Designing a minibinder against accessory gene regulator protein C

The target is accessory gene regulator protein C from Marinilactibacillus psychrotolerans, possibly a single domain of it.

Target sequence: MRVLGILLDNAIEEADMSRRKEVIIGFVQRNDKLIIEIINHTDKENIPVSKIFRDGYTTKMNKGENRGKGLAIVSNIVKDTPQLALHTRHQSGQFYQILEIWNKL

Starting binder: DDEWTAWLRIRPERVKGKWRLYIEFFFPRLKGRRKRRFLRRFLRPFLAILSLLLKRLDKDDDSDARAERFEELEVEVELVEEDD

Predicted starting complex, target first:
């Protein structure tokens, strides 16, 4: 839950700041995993994927508590949770967070 | 078998410092037991996501105003049919 909350907040905030204000959430059920894809449009041309999980990268969602800590928290949770895998891509004006939730490990 | 895809599209809007979310749903065409299984097993993760979105709205809100916004939240359900 916390991982999804952080990913959703980042996607919504980024989409709101972009020209195309849109977030897509895909749910892909496979036999051994559920895949949740969170896709938002972004006008940023170069997102340093290795940097966005560091403390302080993203700061503003509502008056919430994810001021620069959000994706670092996600990275730590995913590292400590064997059934979770997170893949991040930035391509063609779209930012992708692909969360895999495995049924068996 | 149990493989399927569903998705939703969220169009966020910030109005006077508060969020409004326009949500469209796209579900697979299911029937009988598969439909009941889909509703039982997948609706919870989906509702959990909606609950998370609503909690973000709650941080800025007056509870009465949020209830009225729920009635204004436009939810469009579109069944996505699989081609033969």
């Amino acid at each position: 839950m916390r991982v999804l909350g952080i990913l959703l907040d980042n996607a919504i905030e980024e989409a709101d700041m972009s020209r195309r204000k849109e977030v897509i959430i895909g749910f892909v059920q496979r036999n051994d995993k559920l895949i949740i894809e969170i896709i938002n449009h972004t006008d940023k041309e170069n997102i340093p994927v290795s940097k966005i999980f560091r403390d302080g990268y993203t700061t503003k969602m509502n008056k919430g508590e994810n001021r620069g800590k959000g994706l670092a928290i996600v990275s730590n949770i995913v590292k400590d949770t064997p059934q979770l895998a997170l893949h991040t891509r930035h391509q063609s004006g779209q930012f992708y967070q692909i969360l895999e939730i495995w049924n068996k490990l | 078998d149990d493989e399927w895809t569903a998705w939703l599209r969220i169009r966020p809007e910030r109005v006077k410092g508060k969020w409004r979310l326009y949500i469209e749903f796209f579900f697979p065409r299911l029937k009988g037991r598969r439909k009941r299984r889909f509703l039982r097993r997948f609706l919870r993760p989906f509702l959990a996501i909606l609950s998370l979105l609503l909690k973000r709205l709650d941080k800025d809100d007056d509870s009465d105003a949020r209830a009225e916004r729920f009635e204004e939240l436009e939810v469009e359900v579109e069944l996505v049919e699989e081609d033969d």

Nothing here is measured in the lab: all structures and binding effects are computational predictions.

Q: In the binder's first strand, W7 rests on target I24, and R11 grazes target K21 and E22. What do W7->L and R11->N do?

A: The mutant is predicted to bind worse. L7 still meets I24 and N11 hydrogen-bonds to the K21 backbone, but the binder's helix loses contacts with target F27 and L4 while gaining others. The starting binder remains the parent sequence.

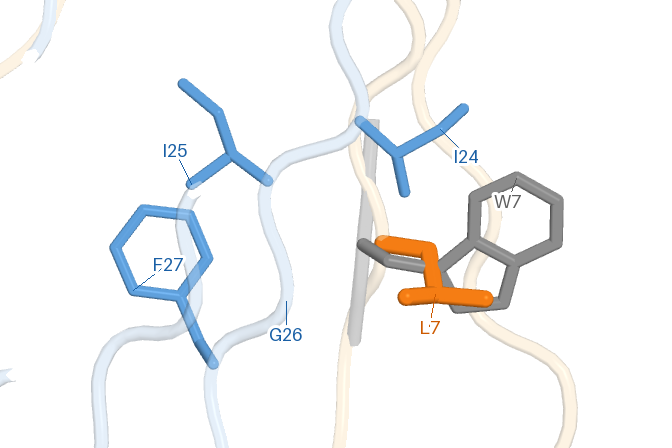
W7->L near target I24 and F27, with the old side chain gray, the new one orange and target residues blue. Dashes in these pictures mark polar contacts in a single prediction; some don't hold up in repeat predictions, and the text doesn't count them.

Q: The binder's strand residue W4 lies against target F27 and Q29. In the helix, F42 touches F27 and F38 has no stable partner. How do W4->V, F38->K and F42->I fare?

A: This mutant outperforms in silico and becomes the parent sequence. V4 keeps the backbone hydrogen bond to Q29, I42 touches F27 and Q29, and K38 hydrogen-bonds to target N31. Fewer bulky rings may suit this partly polar patch, though no substitution can be credited alone.

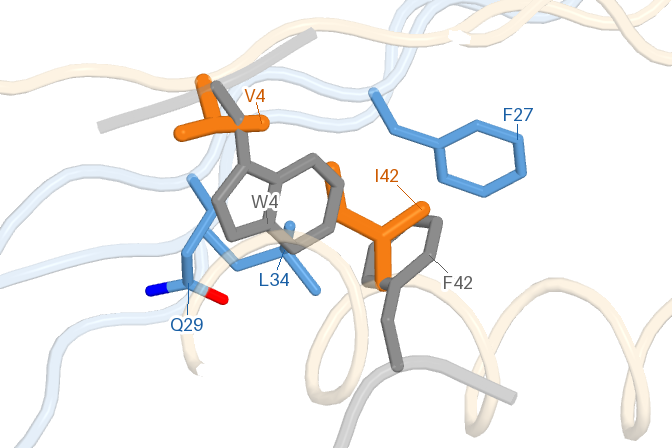
W4->V and F42->I beside target F27, Q29 and L34.

Q: Binder V4 pairs with the backbone of target Q29, P45 sits on target F27 and L34, and R56 forms salt bridges with target D9 and E13. What follows from V4->Q, P45->K and R56->H?

A: Predicted binding is far worse, with no reliable placement on the target. Lysine may put charge on a hydrophobic patch, while histidine lacks arginine's reach and dependable charge.

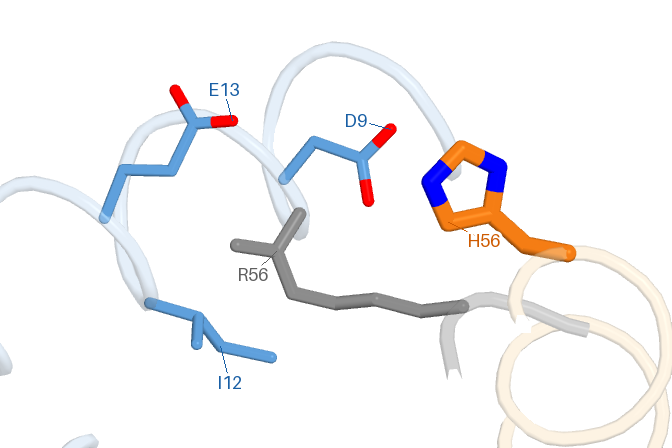
R56->H laid onto the earlier pose, near target D9, I12 and E13.

Q: Along the binder's helix, R41 touches target Q29, A48 brushes target M1, and I49 covers target I25 and F27. What about R41->L, A48->G and I49->A?

A: They are expected to hurt greatly. L41 still meets Q29, but G48 has no lasting contact and A49 touches target L4 instead. Alanine probably underfills the hydrophobic surface, and glycine may loosen the helix.

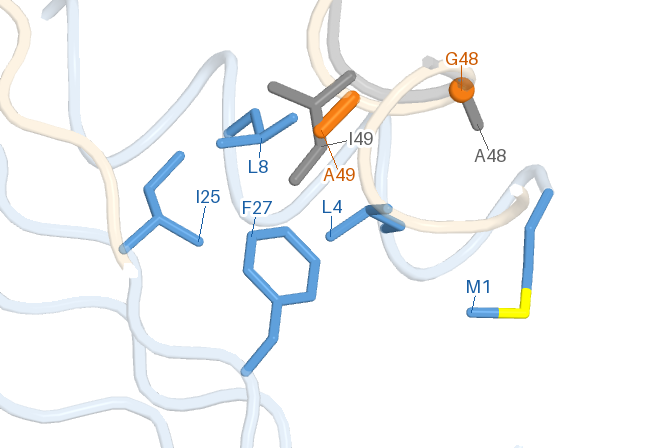
I49->A and A48->G with target M1, L4, L8, I25 and F27.

Q: Binder V4 and A6 make backbone hydrogen bonds to target Q29 and F27, while helix residue R34 has no regular partner. What happens with V4->T, A6->R and R34->K?

A: The mutant underperforms badly in silico. R6 keeps its bond and leans on F27, and K34 stays unengaged. T4 loses the Q29 bond and the binder's contacts with target V28 vanish, suggesting that this end of the strand frays.

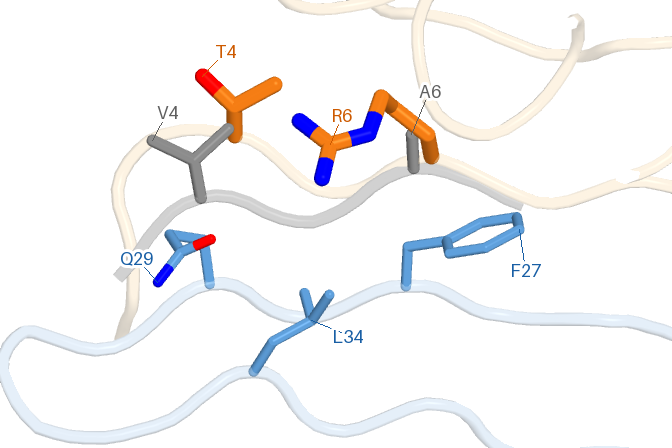
A6->R and V4->T near target F27, Q29 and L34.

Q: Binder R11 only skims target K21 and E22, and D58 in the helix makes no steady contact. How do R11->P and D58->R turn out?

A: The pair is predicted to bind much worse, and no convincing complex emerges. Proline lacks a backbone NH and could distort the strand, though D58->R may contribute.

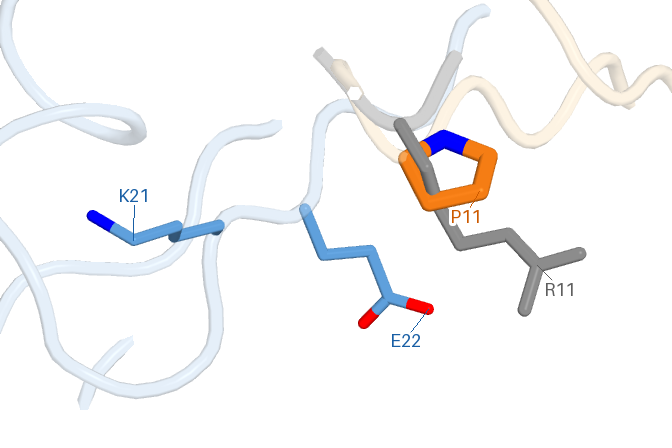
R11->P beside target K21 and E22.

Q: The binder's L8 pairs with the backbone of target I25 and nestles against I25 and F27. What does L8->M do?

A: It is expected to help, and it joins the parent sequence. M8 keeps those contacts, and F25 in the binder's second strand now reaches F27. Flexible methionine may let the hydrophobic cluster settle more comfortably.

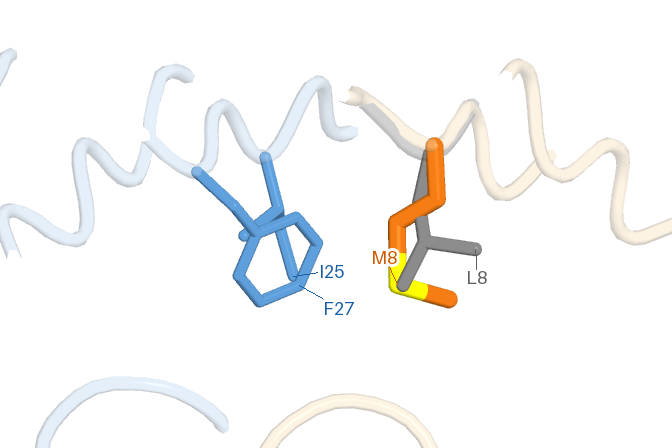
L8->M against target I25 and F27.

Q: Binder I10 forms a backbone hydrogen bond with target V23. What is the effect of I10->A?

A: Predicted binding is essentially unchanged, so the parent sequence keeps I10. Alanine makes the same bond, which suggests that the backbone matters most here.

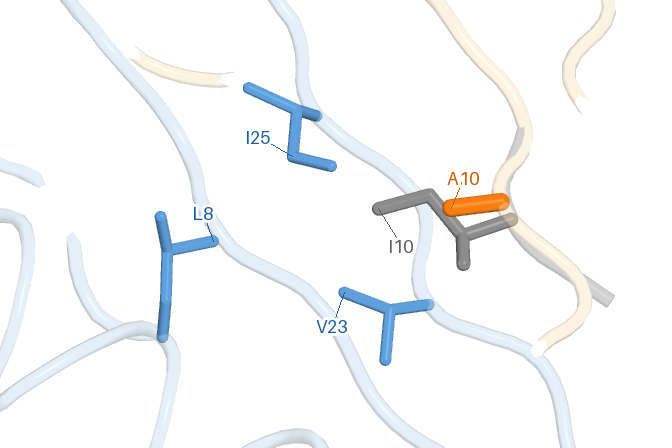
I10->A near target L8, V23 and I25.

Q: On the binder's strand, A6 pairs with target F27, and R9 lies across target E22 and I24. How about A6->I and R9->Y?

A: In silico, this mutant underperforms by a wide margin. I6 presses on F27, while binder F25 loses it. Y9 hydrogen-bonds to E22 but leaves I24. Crowding at F27 or the loss of positive charge beside E22 could be responsible.

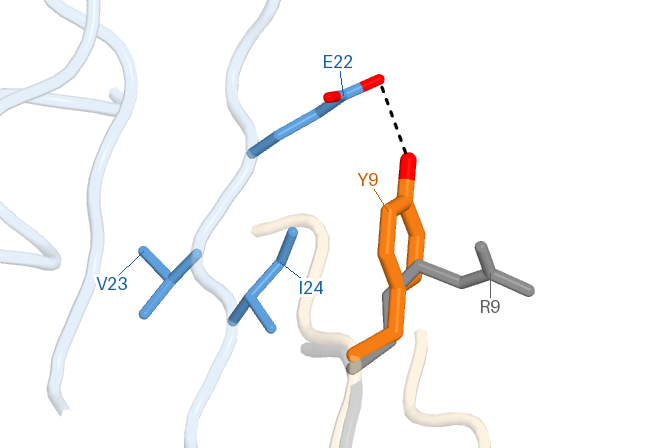
R9->Y with target E22, V23 and I24.

Q: Binder V4 bonds to the target Q29 backbone, R9 covers target E22 and I24, and F25 meets target F27. What comes of V4->I, R9->A and F25->M?

A: Binding is predicted to be far worse. I4 keeps its bond, but A9 hardly reaches the target and M25 has no stable contact. Losing both the arginine's reach and the aromatic contact is a plausible cause.

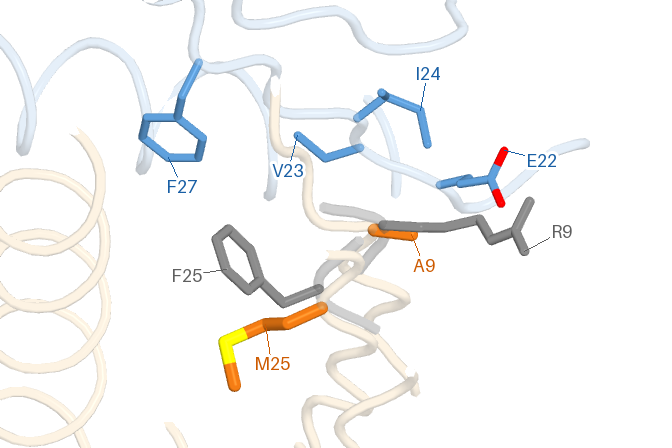
R9->A and F25->M near target E22, V23, I24 and F27.

Q: In the parent sequence, I49 now sits among target L4, L8, I25 and F27. What does I49->Y do?

A: The substitution is expected to hurt. Y49 touches target G5 and L8 and hydrogen-bonds to D9, giving up I25 and F27, and binder P45 also leaves F27. The ring seems too large for this spot.

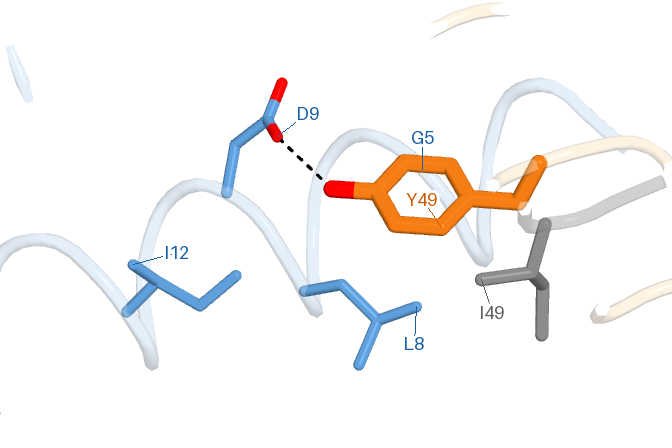
I49->Y with the old binder laid onto the new pose, near target G5, L8, D9 and I12.

Q: Binder M8 contacts target I25 and F27, R11 grazes target K21 and E22, and P45 rests on target F27 and L34. How do M8->K, R11->E and P45->R fare?

A: They are predicted to bind far worse, leaving no trustworthy pose. The likely trouble is charge driven into the hydrophobic patch around F27, and E11 may also repel E22.

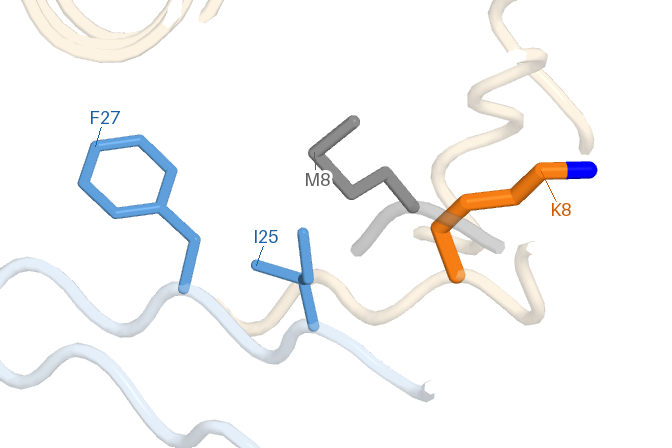
M8->K beside target I25 and F27.

Q: Binder A6 pairs with the target F27 backbone, and I42 touches target F27 and Q29. What happens with A6->M and I42->E?

A: The mutant underperforms heavily in silico and cannot be placed with confidence. Glutamate is probably a poor neighbor for F27's ring, and methionine may crowd it.

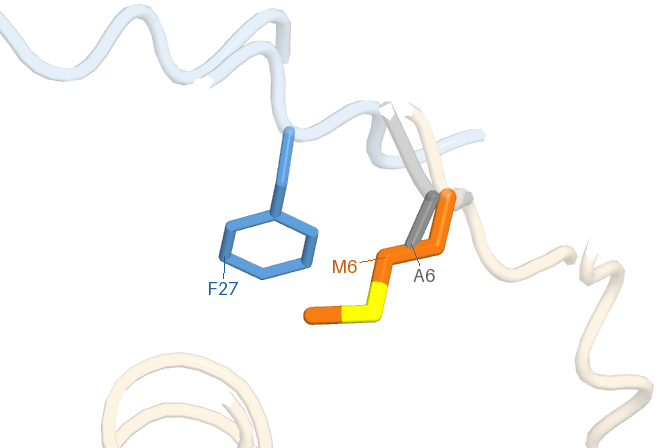
A6->M next to target F27.

Q: Binder R34 has no stable target contact, while R56 makes salt bridges with target D9 and E13 and touches I12. What about R34->I and R56->N?

A: These are expected to hurt substantially. I34 remains unengaged, and N56 only hydrogen-bonds to D9. A short, neutral side chain probably cannot replace arginine at this acidic patch.

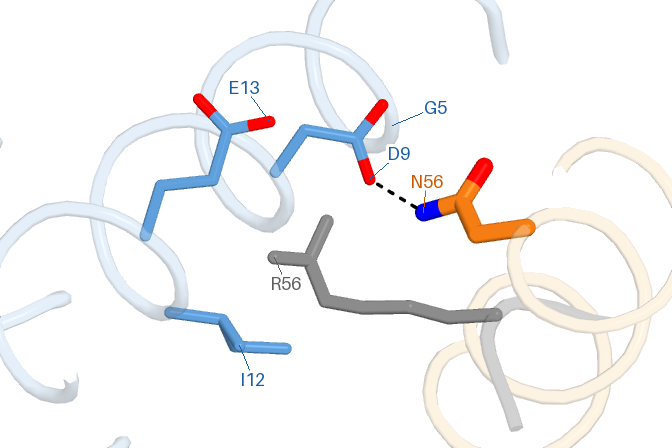
R56->N near target G5, D9, I12 and E13.

Q: The binder's loop residue E3 touches target V28 and forms a salt bridge with target R30, and I49 contacts target L4, L8, I25 and F27. What do E3->T and I49->V do?

A: The mutant is predicted to bind better and becomes the parent sequence. T3 only brushes the target, V49 keeps L8 and F27, and binder R56 shifts its packing from target I12 to D9. The contacts do not explain the gain, though valine may fit more easily.

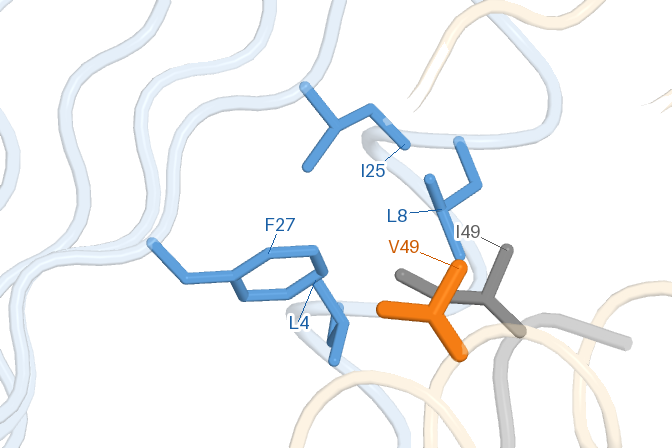
I49->V among target L4, L8, I25 and F27.

Q: Binder W7 lies on target I24, W19 in the second strand touches target D16, and loop residue G32 has no steady partner. How do W7->T, W19->R and G32->T turn out?

A: Together they underperform in silico. R19 gains a salt bridge with D16 and T32 stays unengaged, but T7 scarcely reaches I24. Binder R41 also loses hydrogen bonds to target R30 and N31. The new charge pair apparently fails to offset these losses.

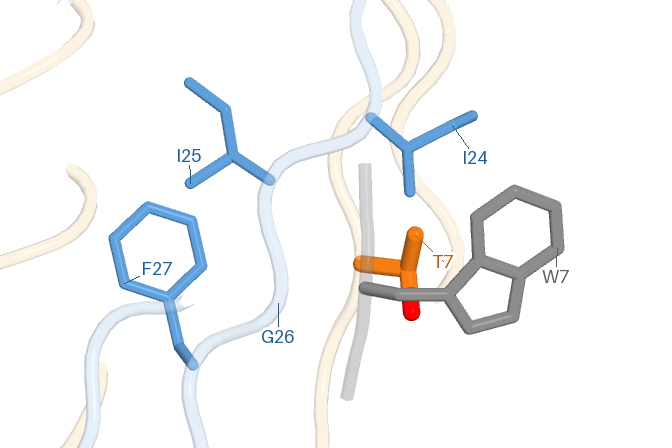
W7->T near target I24, I25, G26 and F27.

Q: F46, in the binder's helix, only grazes target F27. What is the effect of F46->A?

A: Predicted binding is worse. A46 does contact F27, but binder M8 loses its packing on target I25, and R41 its bond to the target R30 backbone. The phenylalanine may brace the binder from within.

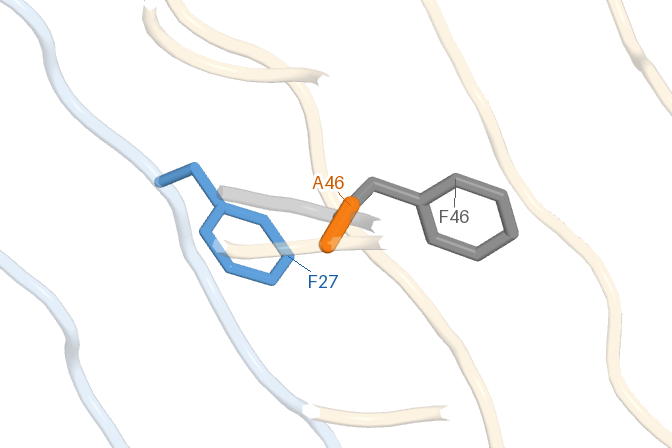
F46->A beside target F27.

The best design carries E3->T, W4->V, L8->M, F38->K, F42->I and I49->V, and is predicted to bind far better than the starting binder.

Final sequence: DDTVTAWMRIRPERVKGKWRLYIEFFFPRLKGRRKRRKLRRILRPFLAVLSLLLKRLDKDDDSDARAERFEELEVEVELVEEDD

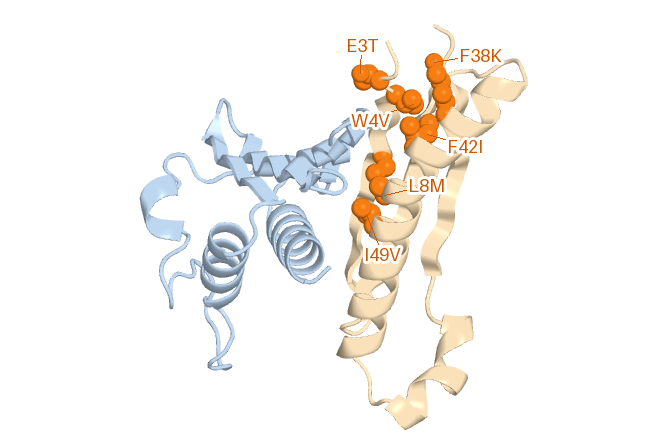
The final complex, with the target pale blue, the binder pale orange and the substituted side chains as orange spheres.

The predictions favor a binder that extends the target's sheet, with positions 4, 6, 8 and 10 pairing through the backbone with target Q29, F27, I25 and V23. Around target F27 they favor a snug hydrophobic cluster: small A6, flexible M8, aromatic F25, P45 and a modest branched side chain at 49, supported by F46. Binder L52 and L53 cover the target's helix near L8, and W7 covers target I24. At the rim, arginines suit positions 9, 41 and 56, facing target E22, N31 and D9 respectively.

The models argue against tyrosine at 49 and alanine at 46. With less certainty, since these substitutions come in groups, they also disfavor charge at 8, 42 or 45, bulk at 6, alanine at 49, proline at 11, and replacing W7, R9 or R56.